# Mutating a nanobody against a C4-type zinc ribbon domain-containing protein

Target, a C4-type zinc ribbon domain-containing protein from the FCB group: MNKVMEKLISLHDLDVMISDLANKDISRQEKKLGLYPEAAVAELRKMRDQLASTIDRKHRDMYDRLAGHYGNAVVPVVNQRCSGCLTQLPTAFFASPDRNDQVVTCPSCGRFIYWCD

Starting nanobody (numbered sequentially along the chain): ELQLVESGGGLVQAGGSLTVSCAASGFTLSDYDVGWSRQAPGKERELVAYIDIFGSILYEDTVKGRFTISRDNAKNTLYLQMNSLKPEDTAMYYCARFDFDYDFGWYWGQGTQVTVSG

Folding the sequences together gives this model.
Amino acid sequence: MNKVMEKLISLHDLDVMISDLANKDISRQEKKLGLYPEAAVAELRKMRDQLASTIDRKHRDMYDRLAGHYGNAVVPVVNQRCSGCLTQLPTAFFASPDRNDQVVTCPSCGRFIYWCD
Amino acid sequence: ELQLVESGGGLVQAGGSLTVSCAASGFTLSDYDVGWSRQAPGKERELVAYIDIFGSILYEDTVKGRFTISRDNAKNTLYLQMNSLKPEDTAMYYCARFDFDYDFGWYWGQGTQVTVSG
Repeated sequence: MNKVMEKLISLHDLDVMISDLANKDISRQEKKLGLYPEAAVAELRKMRDQLASTIDRKHRDMYDRLAGHYGNAVVPVVNQRCSGCLTQLPTAFFASPDRNDQVVTCPSCGRFIYWCD
Repeated sequence: ELQLVESGGGLVQAGGSLTVSCAASGFTLSDYDVGWSRQAPGKERELVAYIDIFGSILYEDTVKGRFTISRDNAKNTLYLQMNSLKPEDTAMYYCARFDFDYDFGWYWGQGTQVTVSG
């Protein structure tokens, strides 16, 4: 898989983890055990910022625009569909033998897409 | 202000070649995903070829090896070179640009007719 695409997937995974922890309600028992998410969120944000700094500006800017507009920027292809917009992908995507070797976007919604092999 | 103007369509015999072009104004082609779609009578519009903003090129399977998409950034013009044309390539050909700024969807021109006889 293309190294920029791998970084974009990892950035997406970090953003999901940050969002999940940042919005998590904590119970009274978790509070008593000192299980607050703030330190974990701060550490994940540090990792996220370090990863983002290794991605060139063009890809990083596109990621931010997509995430800002849709709430996510990177999605897998499932059953020949973009899993972000659910649109059937054109046949052209199945004719590319190196589709995971390049950074590829959905022609319908613009999100970064990848194939799970 | 934003315009895509297709030209170069016409009548051509099967096995022949034709190049269609798209002059873009109001934006820079290399900053957007751009491409060609086509619509035959009674059929849905289909993507033929495109170049994304990162330079990756994709072709619809039935045109791969026969059609070549390219762009001239100095002229802000997109091309589709069509070789070994078949009657089933007969369609209205549309230049298209993906809008990353507002609607996050395709904007396309008026089209140019390509008719393959024989």

All structures and outcomes here are computed predictions rather than measurements, and real binding may differ.

## L58W/F104Y

Problem: Can I order L58W/F104Y without worrying about losing binding?

Solution: No, binding is predicted to drop. In the starting binder, L58 in CDR2 rests on target F93, and F104 in CDR3 lies against target helix residues L66, H69 and Y70. The mutant cannot be placed reliably. Either tryptophan's bulk or tyrosine's hydroxyl could be responsible.

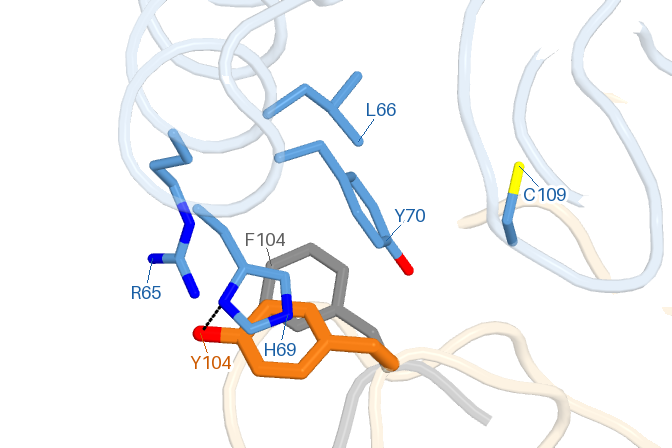
F104Y near target L66, H69 and Y70, with the old side chain gray, the new one orange and target residues blue. Here and below, any dashes link polar atoms that lie close in one sampled model; the discussion ignores those that don't recur across predictions.

## F104L

Problem: Does F104L improve binding, or is it a liability?

Solution: It is a predicted liability, and the mutant has no dependable pose. Leucine is still hydrophobic, which suggests that target L66, H69 and Y70 need the broad, flat face of phenylalanine.

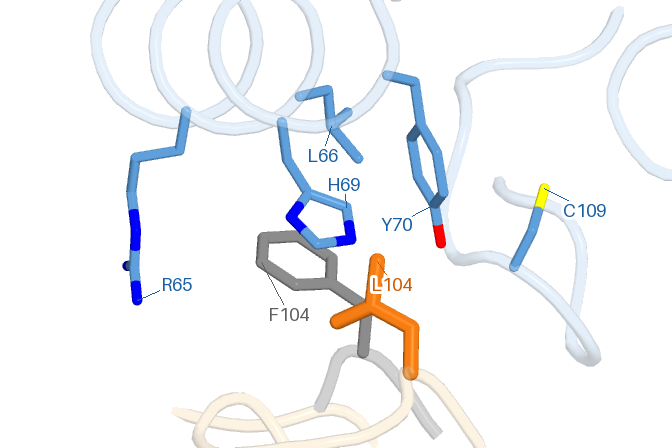
F104L overlaid on the earlier pose, beside target L66, H69 and Y70.

## F54E/F104Y

Problem: Evaluate F54E/F104Y against the best design so far.

Solution: It is expected to underperform the starting design. Binder F54 in CDR2 sits among target K58, H59, M62, V103 and F112, while the mutant's placement is uncertain. Burying a charged glutamate there is plausibly costly, but its effect cannot be separated from that of F104Y.

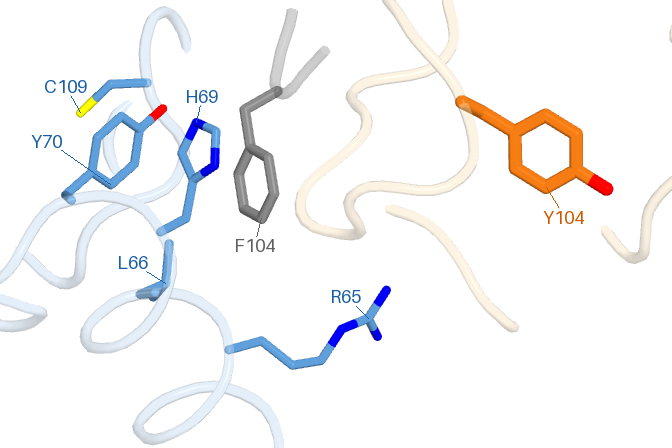
F104Y overlaid on the earlier pose, beside target L66, H69 and Y70.

## I53L/G105E

Problem: How does I53L/G105E affect the thermodynamic favourability of binding?

Solution: It is predicted to go up, and both mutations are kept. In CDR2, leucine retains isoleucine's backbone hydrogen bond to target K58 and its packing against K58 and M62. Binder position 105 in CDR3 has no stable contact before or after. Elsewhere, binder L58 reaches target P90 and binder F100 reaches target G110, while binder F54 leaves target V103. A subtle reseating may help, though neither mutation can be credited alone.

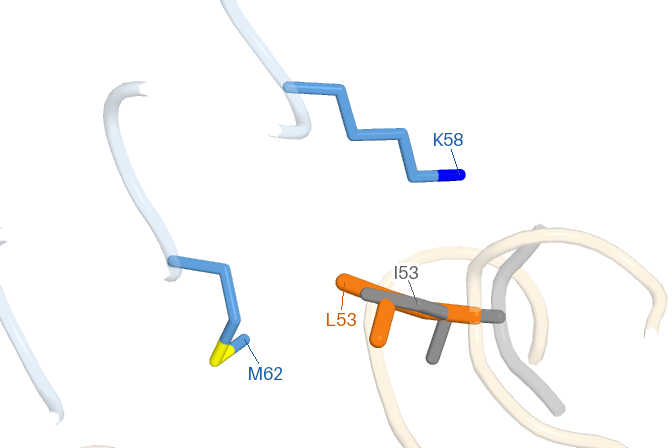
I53L beside target K58 and M62.

## F54K

Problem: How should F54K rank against the best design so far?

Solution: Far below it in predicted binding. Binder F54 contacts target K58, H59, M62, T105 and F112, and with lysine no convincing pose emerges. Losing the ring and bringing a positive charge near target K58 may both hurt.

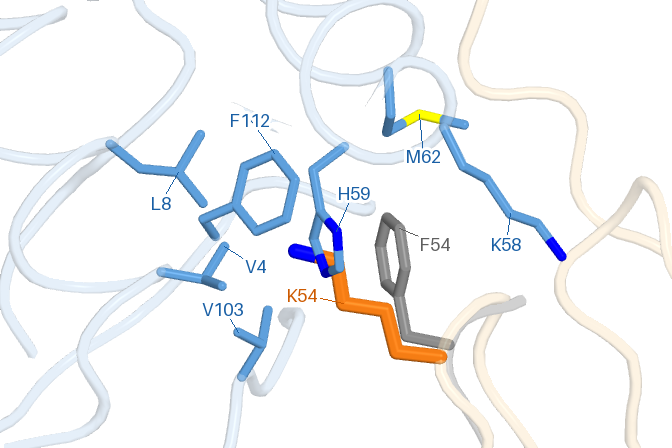
F54K overlaid on the earlier pose, among target K58, H59, M62 and F112.

## L58F

Problem: Can I order L58F without risking binding?

Solution: Yes, binding is expected to hold steady. Phenylalanine covers target P90 and F93 as leucine does, so this nonpolar patch seems to accept either. Binder Y50, S56 and D61 lose hydrogen bonds to the target backbone, and with no net gain, leucine stays.

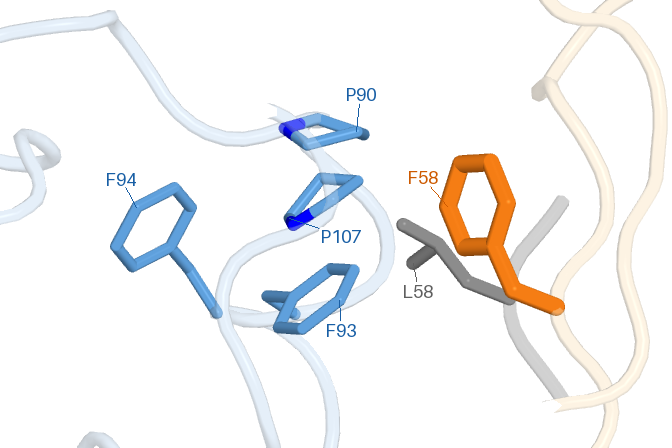
L58F beside target P90, F93, F94 and P107.

## D52Y/F54H

Problem: Does D52Y/F54H improve binding, or is it a liability?

Solution: The pair is modelled as a liability. In CDR2, D52 only grazes target V103, V104 and T105, whereas tyrosine packs against target F93, V104 and T105 and hydrogen-bonds to the T105 backbone. However, histidine abandons the binder F54 pocket for target Q102 and the V103 backbone, and binder S30 and L53 lose their hydrogen bonds to target K58. The new contacts apparently fail to repay that loss of grip on the helix.

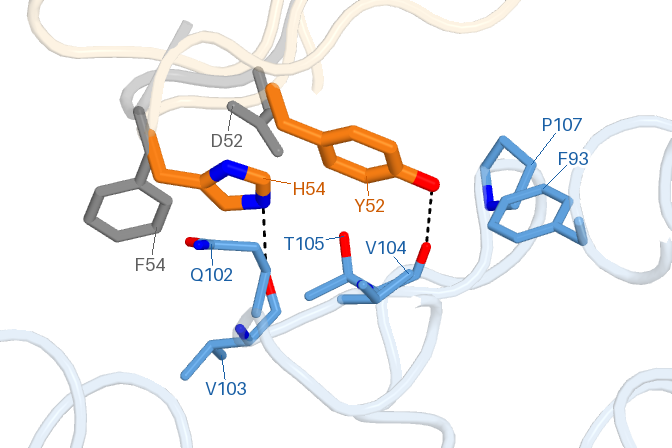
D52Y/F54H near target F93, Q102, V103 and T105, with the old binder overlaid on the new pose.

## F100M/F104L

Problem: Evaluate F100M/F104L against the best design so far.

Solution: It is predicted to underperform badly. In CDR3, F100 covers target M62, L66 and G110, and binder F104 covers target R65, L66, H69 and Y70. Without both rings, no reliable pose remains. F104L is unfavourable alone, and what F100M adds is unresolved.

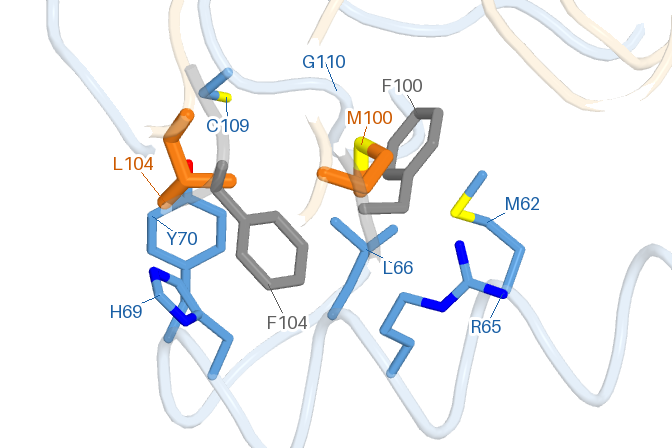
F100M/F104L beside target M62, L66, H69 and Y70.

## D33N

Problem: How does D33N affect the thermodynamic favourability of binding?

Solution: It goes up in the prediction, and D33N is carried forward. This CDR1 residue only brushes target T105 as aspartate, and T105 and G110 as asparagine. Meanwhile, binder Y50 and D52 gain hydrogen bonds to target T105, and binder W106 settles against target P107. Removing a negative charge may help these residues sit closer.

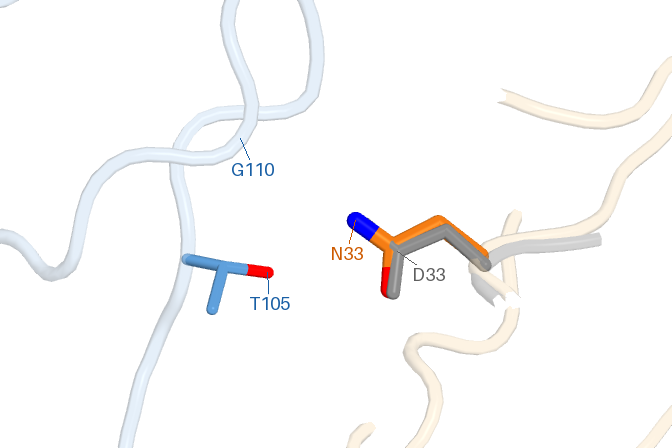
D33N near target T105 and G110.

## F104H

Problem: Where should F104H rank against the best design so far?

Solution: Far below it in computed binding. Histidine keeps none of phenylalanine's contacts with target R65, L66, H69 and Y70, and binder D52 loses a hydrogen bond to target T105. A smaller, more polar ring seems a poor match for this helix face.

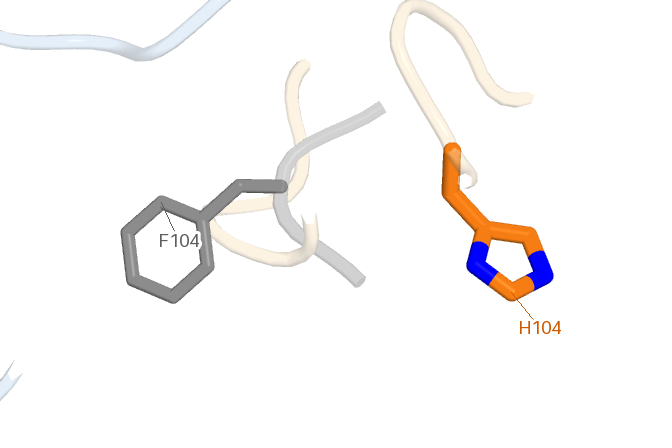
F104H with the old binder overlaid on the new pose and no target residue close enough to draw.

## L58S/F100W

Problem: Can I order L58S/F100W and count on keeping binding?

Solution: No, binding is expected to fall. Serine still touches target F93 but loses P90. Tryptophan, despite its size, keeps only target M62 and gives up L66 and G110. Reduced nonpolar packing at either position could explain the decline.

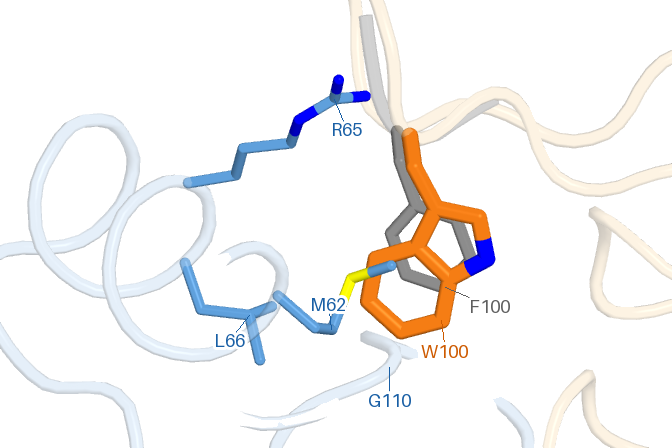
F100W near target M62, R65, L66 and G110.

## S56A

Problem: Does S56A improve binding, or is it a liability?

Solution: It improves predicted binding and is kept. In CDR2, serine hydrogen-bonds to target Q102 and the V103 backbone, while alanine instead rests against target V104. Polar groups must shed water to pair at an interface, so those bonds may be worth less than a small hydrophobic contact.

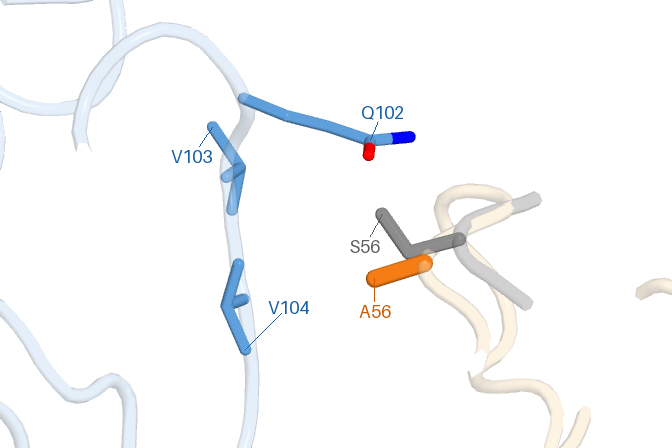
S56A beside target Q102, V103 and V104.

## L58V

Problem: Evaluate L58V against the best design so far.

Solution: It is expected to underperform. Valine still meets target F93, but binder Y50 and D52 lose hydrogen bonds to target T105, and binder L47 parts from target P107. The shorter, beta-branched side chain may shift how its neighbours sit.

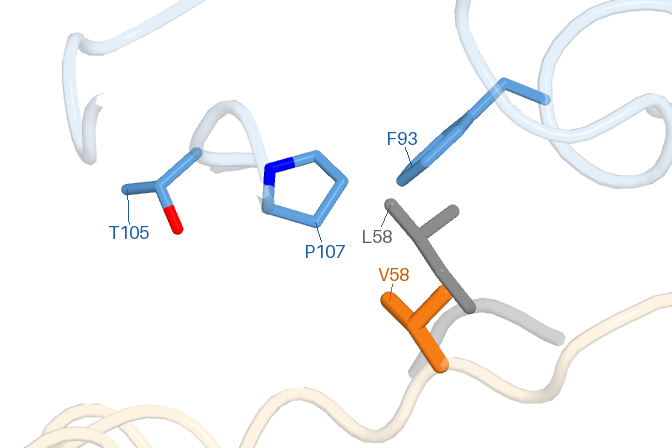
L58V near target F93, T105 and P107.

## F54K with N33 and A56 present

Problem: How does F54K affect the thermodynamic favourability of binding in this background?

Solution: It is predicted to go down sharply. Phenylalanine occupies the same pocket around target H59, M62 and F112, and the lysine mutant again cannot be placed with confidence. The intervening mutations do not appear to make the ring dispensable.

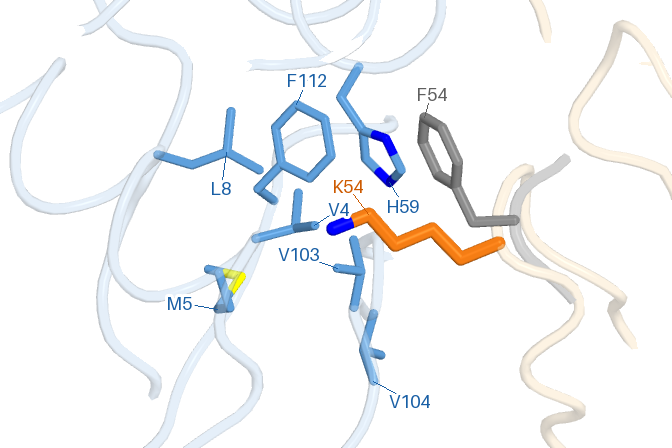
F54K overlaid on the earlier pose, near target H59, V103, V104 and F112.

## D31P

Problem: How should D31P rank against the best design so far?

Solution: Far below it in modelled binding. Neither residue at this CDR1 position holds a steady target contact, though binder D52 loses its hydrogen bond to the target T105 backbone. The contacts hardly explain so large a drop; proline may distort the loop.

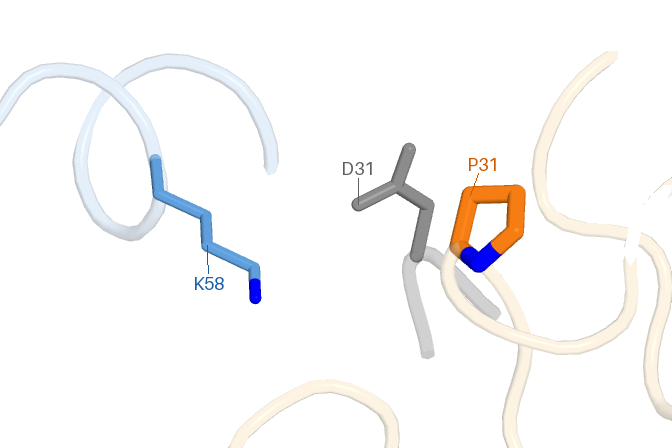
D31P near target K58.

## N33V/A56G

Problem: Can I order N33V/A56G without worrying about losing binding?

Solution: No, a large loss is predicted. Binder N33 skims target T105 and G110, and binder A56 leans on target V104, but the mutant has no trustworthy pose. Valine removes a polar amide, while glycine removes a methyl group and loosens the backbone. Either could matter.

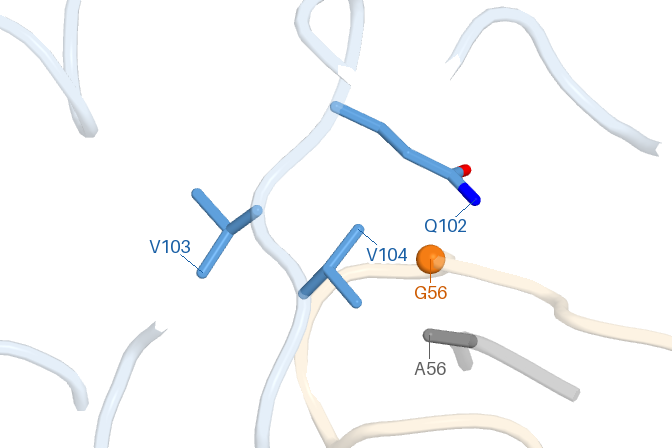
A56G beside target Q102, V103 and V104.

## L29F/V34M

Problem: Does L29F/V34M improve binding, or is it a liability?

Solution: It is expected to improve binding, and both mutations are kept. Neither CDR1 position makes a lasting target contact before or after, yet binder Y50 gains packing against target T105. The larger side chains may adjust the nanobody's interior and support its loops, although the contacts do not establish this or tell the two apart.

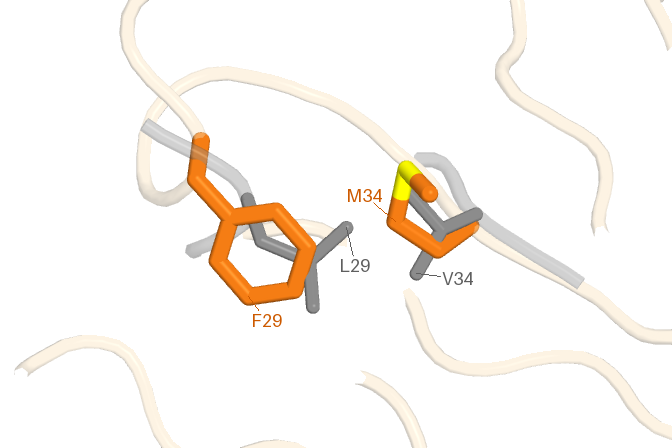
L29F/V34M, with no target residue close enough to draw.

## F54N/A56Y

Problem: Evaluate F54N/A56Y against the best design so far.

Solution: It is predicted to underperform by a wide margin. Asparagine hydrogen-bonds to target H59 and the V103 backbone but loses phenylalanine's contacts with target K58, M62, T105 and F112. Tyrosine extends from target V104 to F93 and Q102. Binder D31 gains a salt bridge to target R57, while binder L53 loses its hydrogen bond to target K58. The added contacts seem unable to replace a filled pocket, though tyrosine's bulk may share the blame.

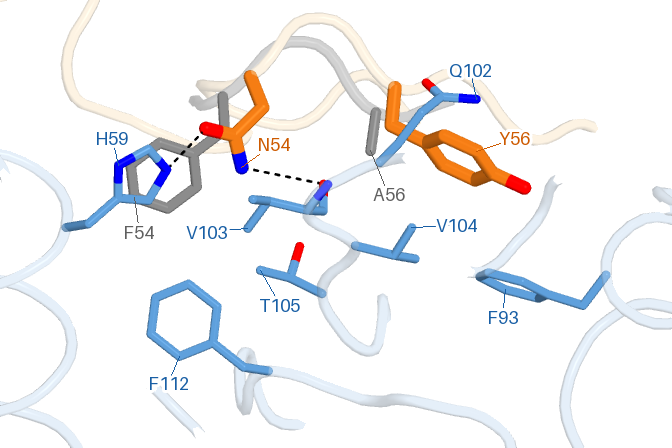
F54N/A56Y among target H59, F93, Q102, V103 and V104.

## Y102Q

Problem: How does Y102Q affect the thermodynamic favourability of binding?

Solution: It is predicted to be essentially unaffected, so tyrosine stays. Both side chains at this CDR3 position merely graze target H69, which probably leaves little to gain or lose.

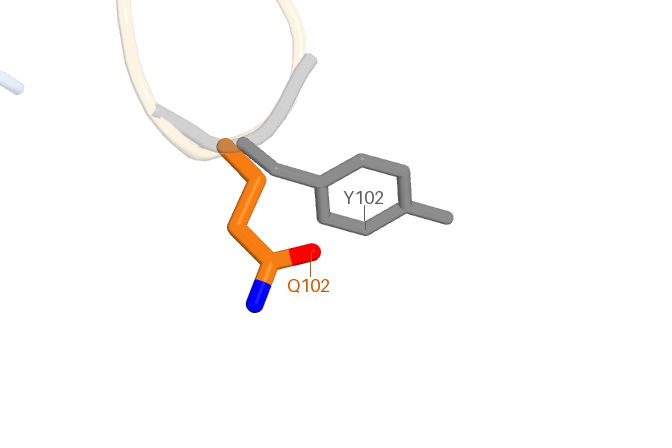
Y102Q, with no target residue near enough to show.

## What the predictions favour

The best design overall carries L29F/D33N/V34M/I53L/S56A/G105E. It ranks far above the start in predicted binding, and its interface is modelled with confidence.

Final nanobody: ELQLVESGGGLVQAGGSLTVSCAASGFTFSDYNMGWSRQAPGKERELVAYIDLFGAILYEDTVKGRFTISRDNAKNTLYLQMNSLKPEDTAMYYCARFDFDYDFEWYWGQGTQVTVSG

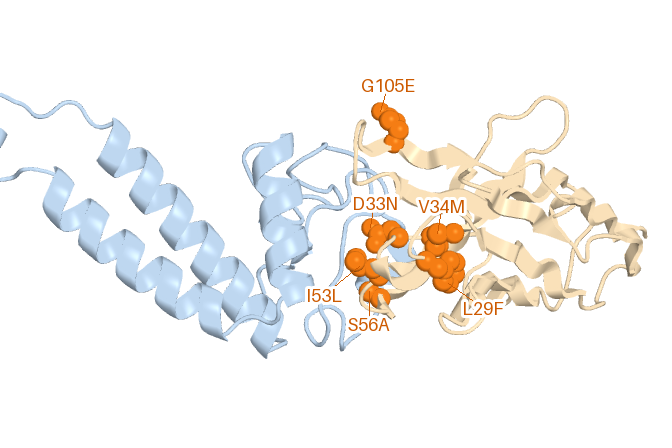
The final complex, with the target pale blue, the binder pale orange and side chains that differ from the start as orange spheres.

Above all, the predictions favour two binder phenylalanines: F54 in the pocket formed by target K58, H59, M62, T105 and F112, and F104 against target L66, H69 and Y70. Binder L53 and F100 add hydrophobic cover over target M62. A small alanine at binder position 56 suits target V104, and leucine or phenylalanine at binder position 58 suits target F93.

Polar contacts complete the modelled interface. Binder Y50 and D52 hydrogen-bond to target T105, apparently helped by a neutral asparagine at binder position 33. Binder D101 forms a salt bridge with target R65, and framework D61 bonds to target T91 and A92, though neither is tested by mutation.

The predictions disfavour lysine at binder position 54, and every mutant with another polar residue there also falls behind. They likewise argue against leucine or histidine at 104, valine at 58 and proline at 31. New hydrogen bonds appear to be a poor trade when they come at the cost of aromatic packing.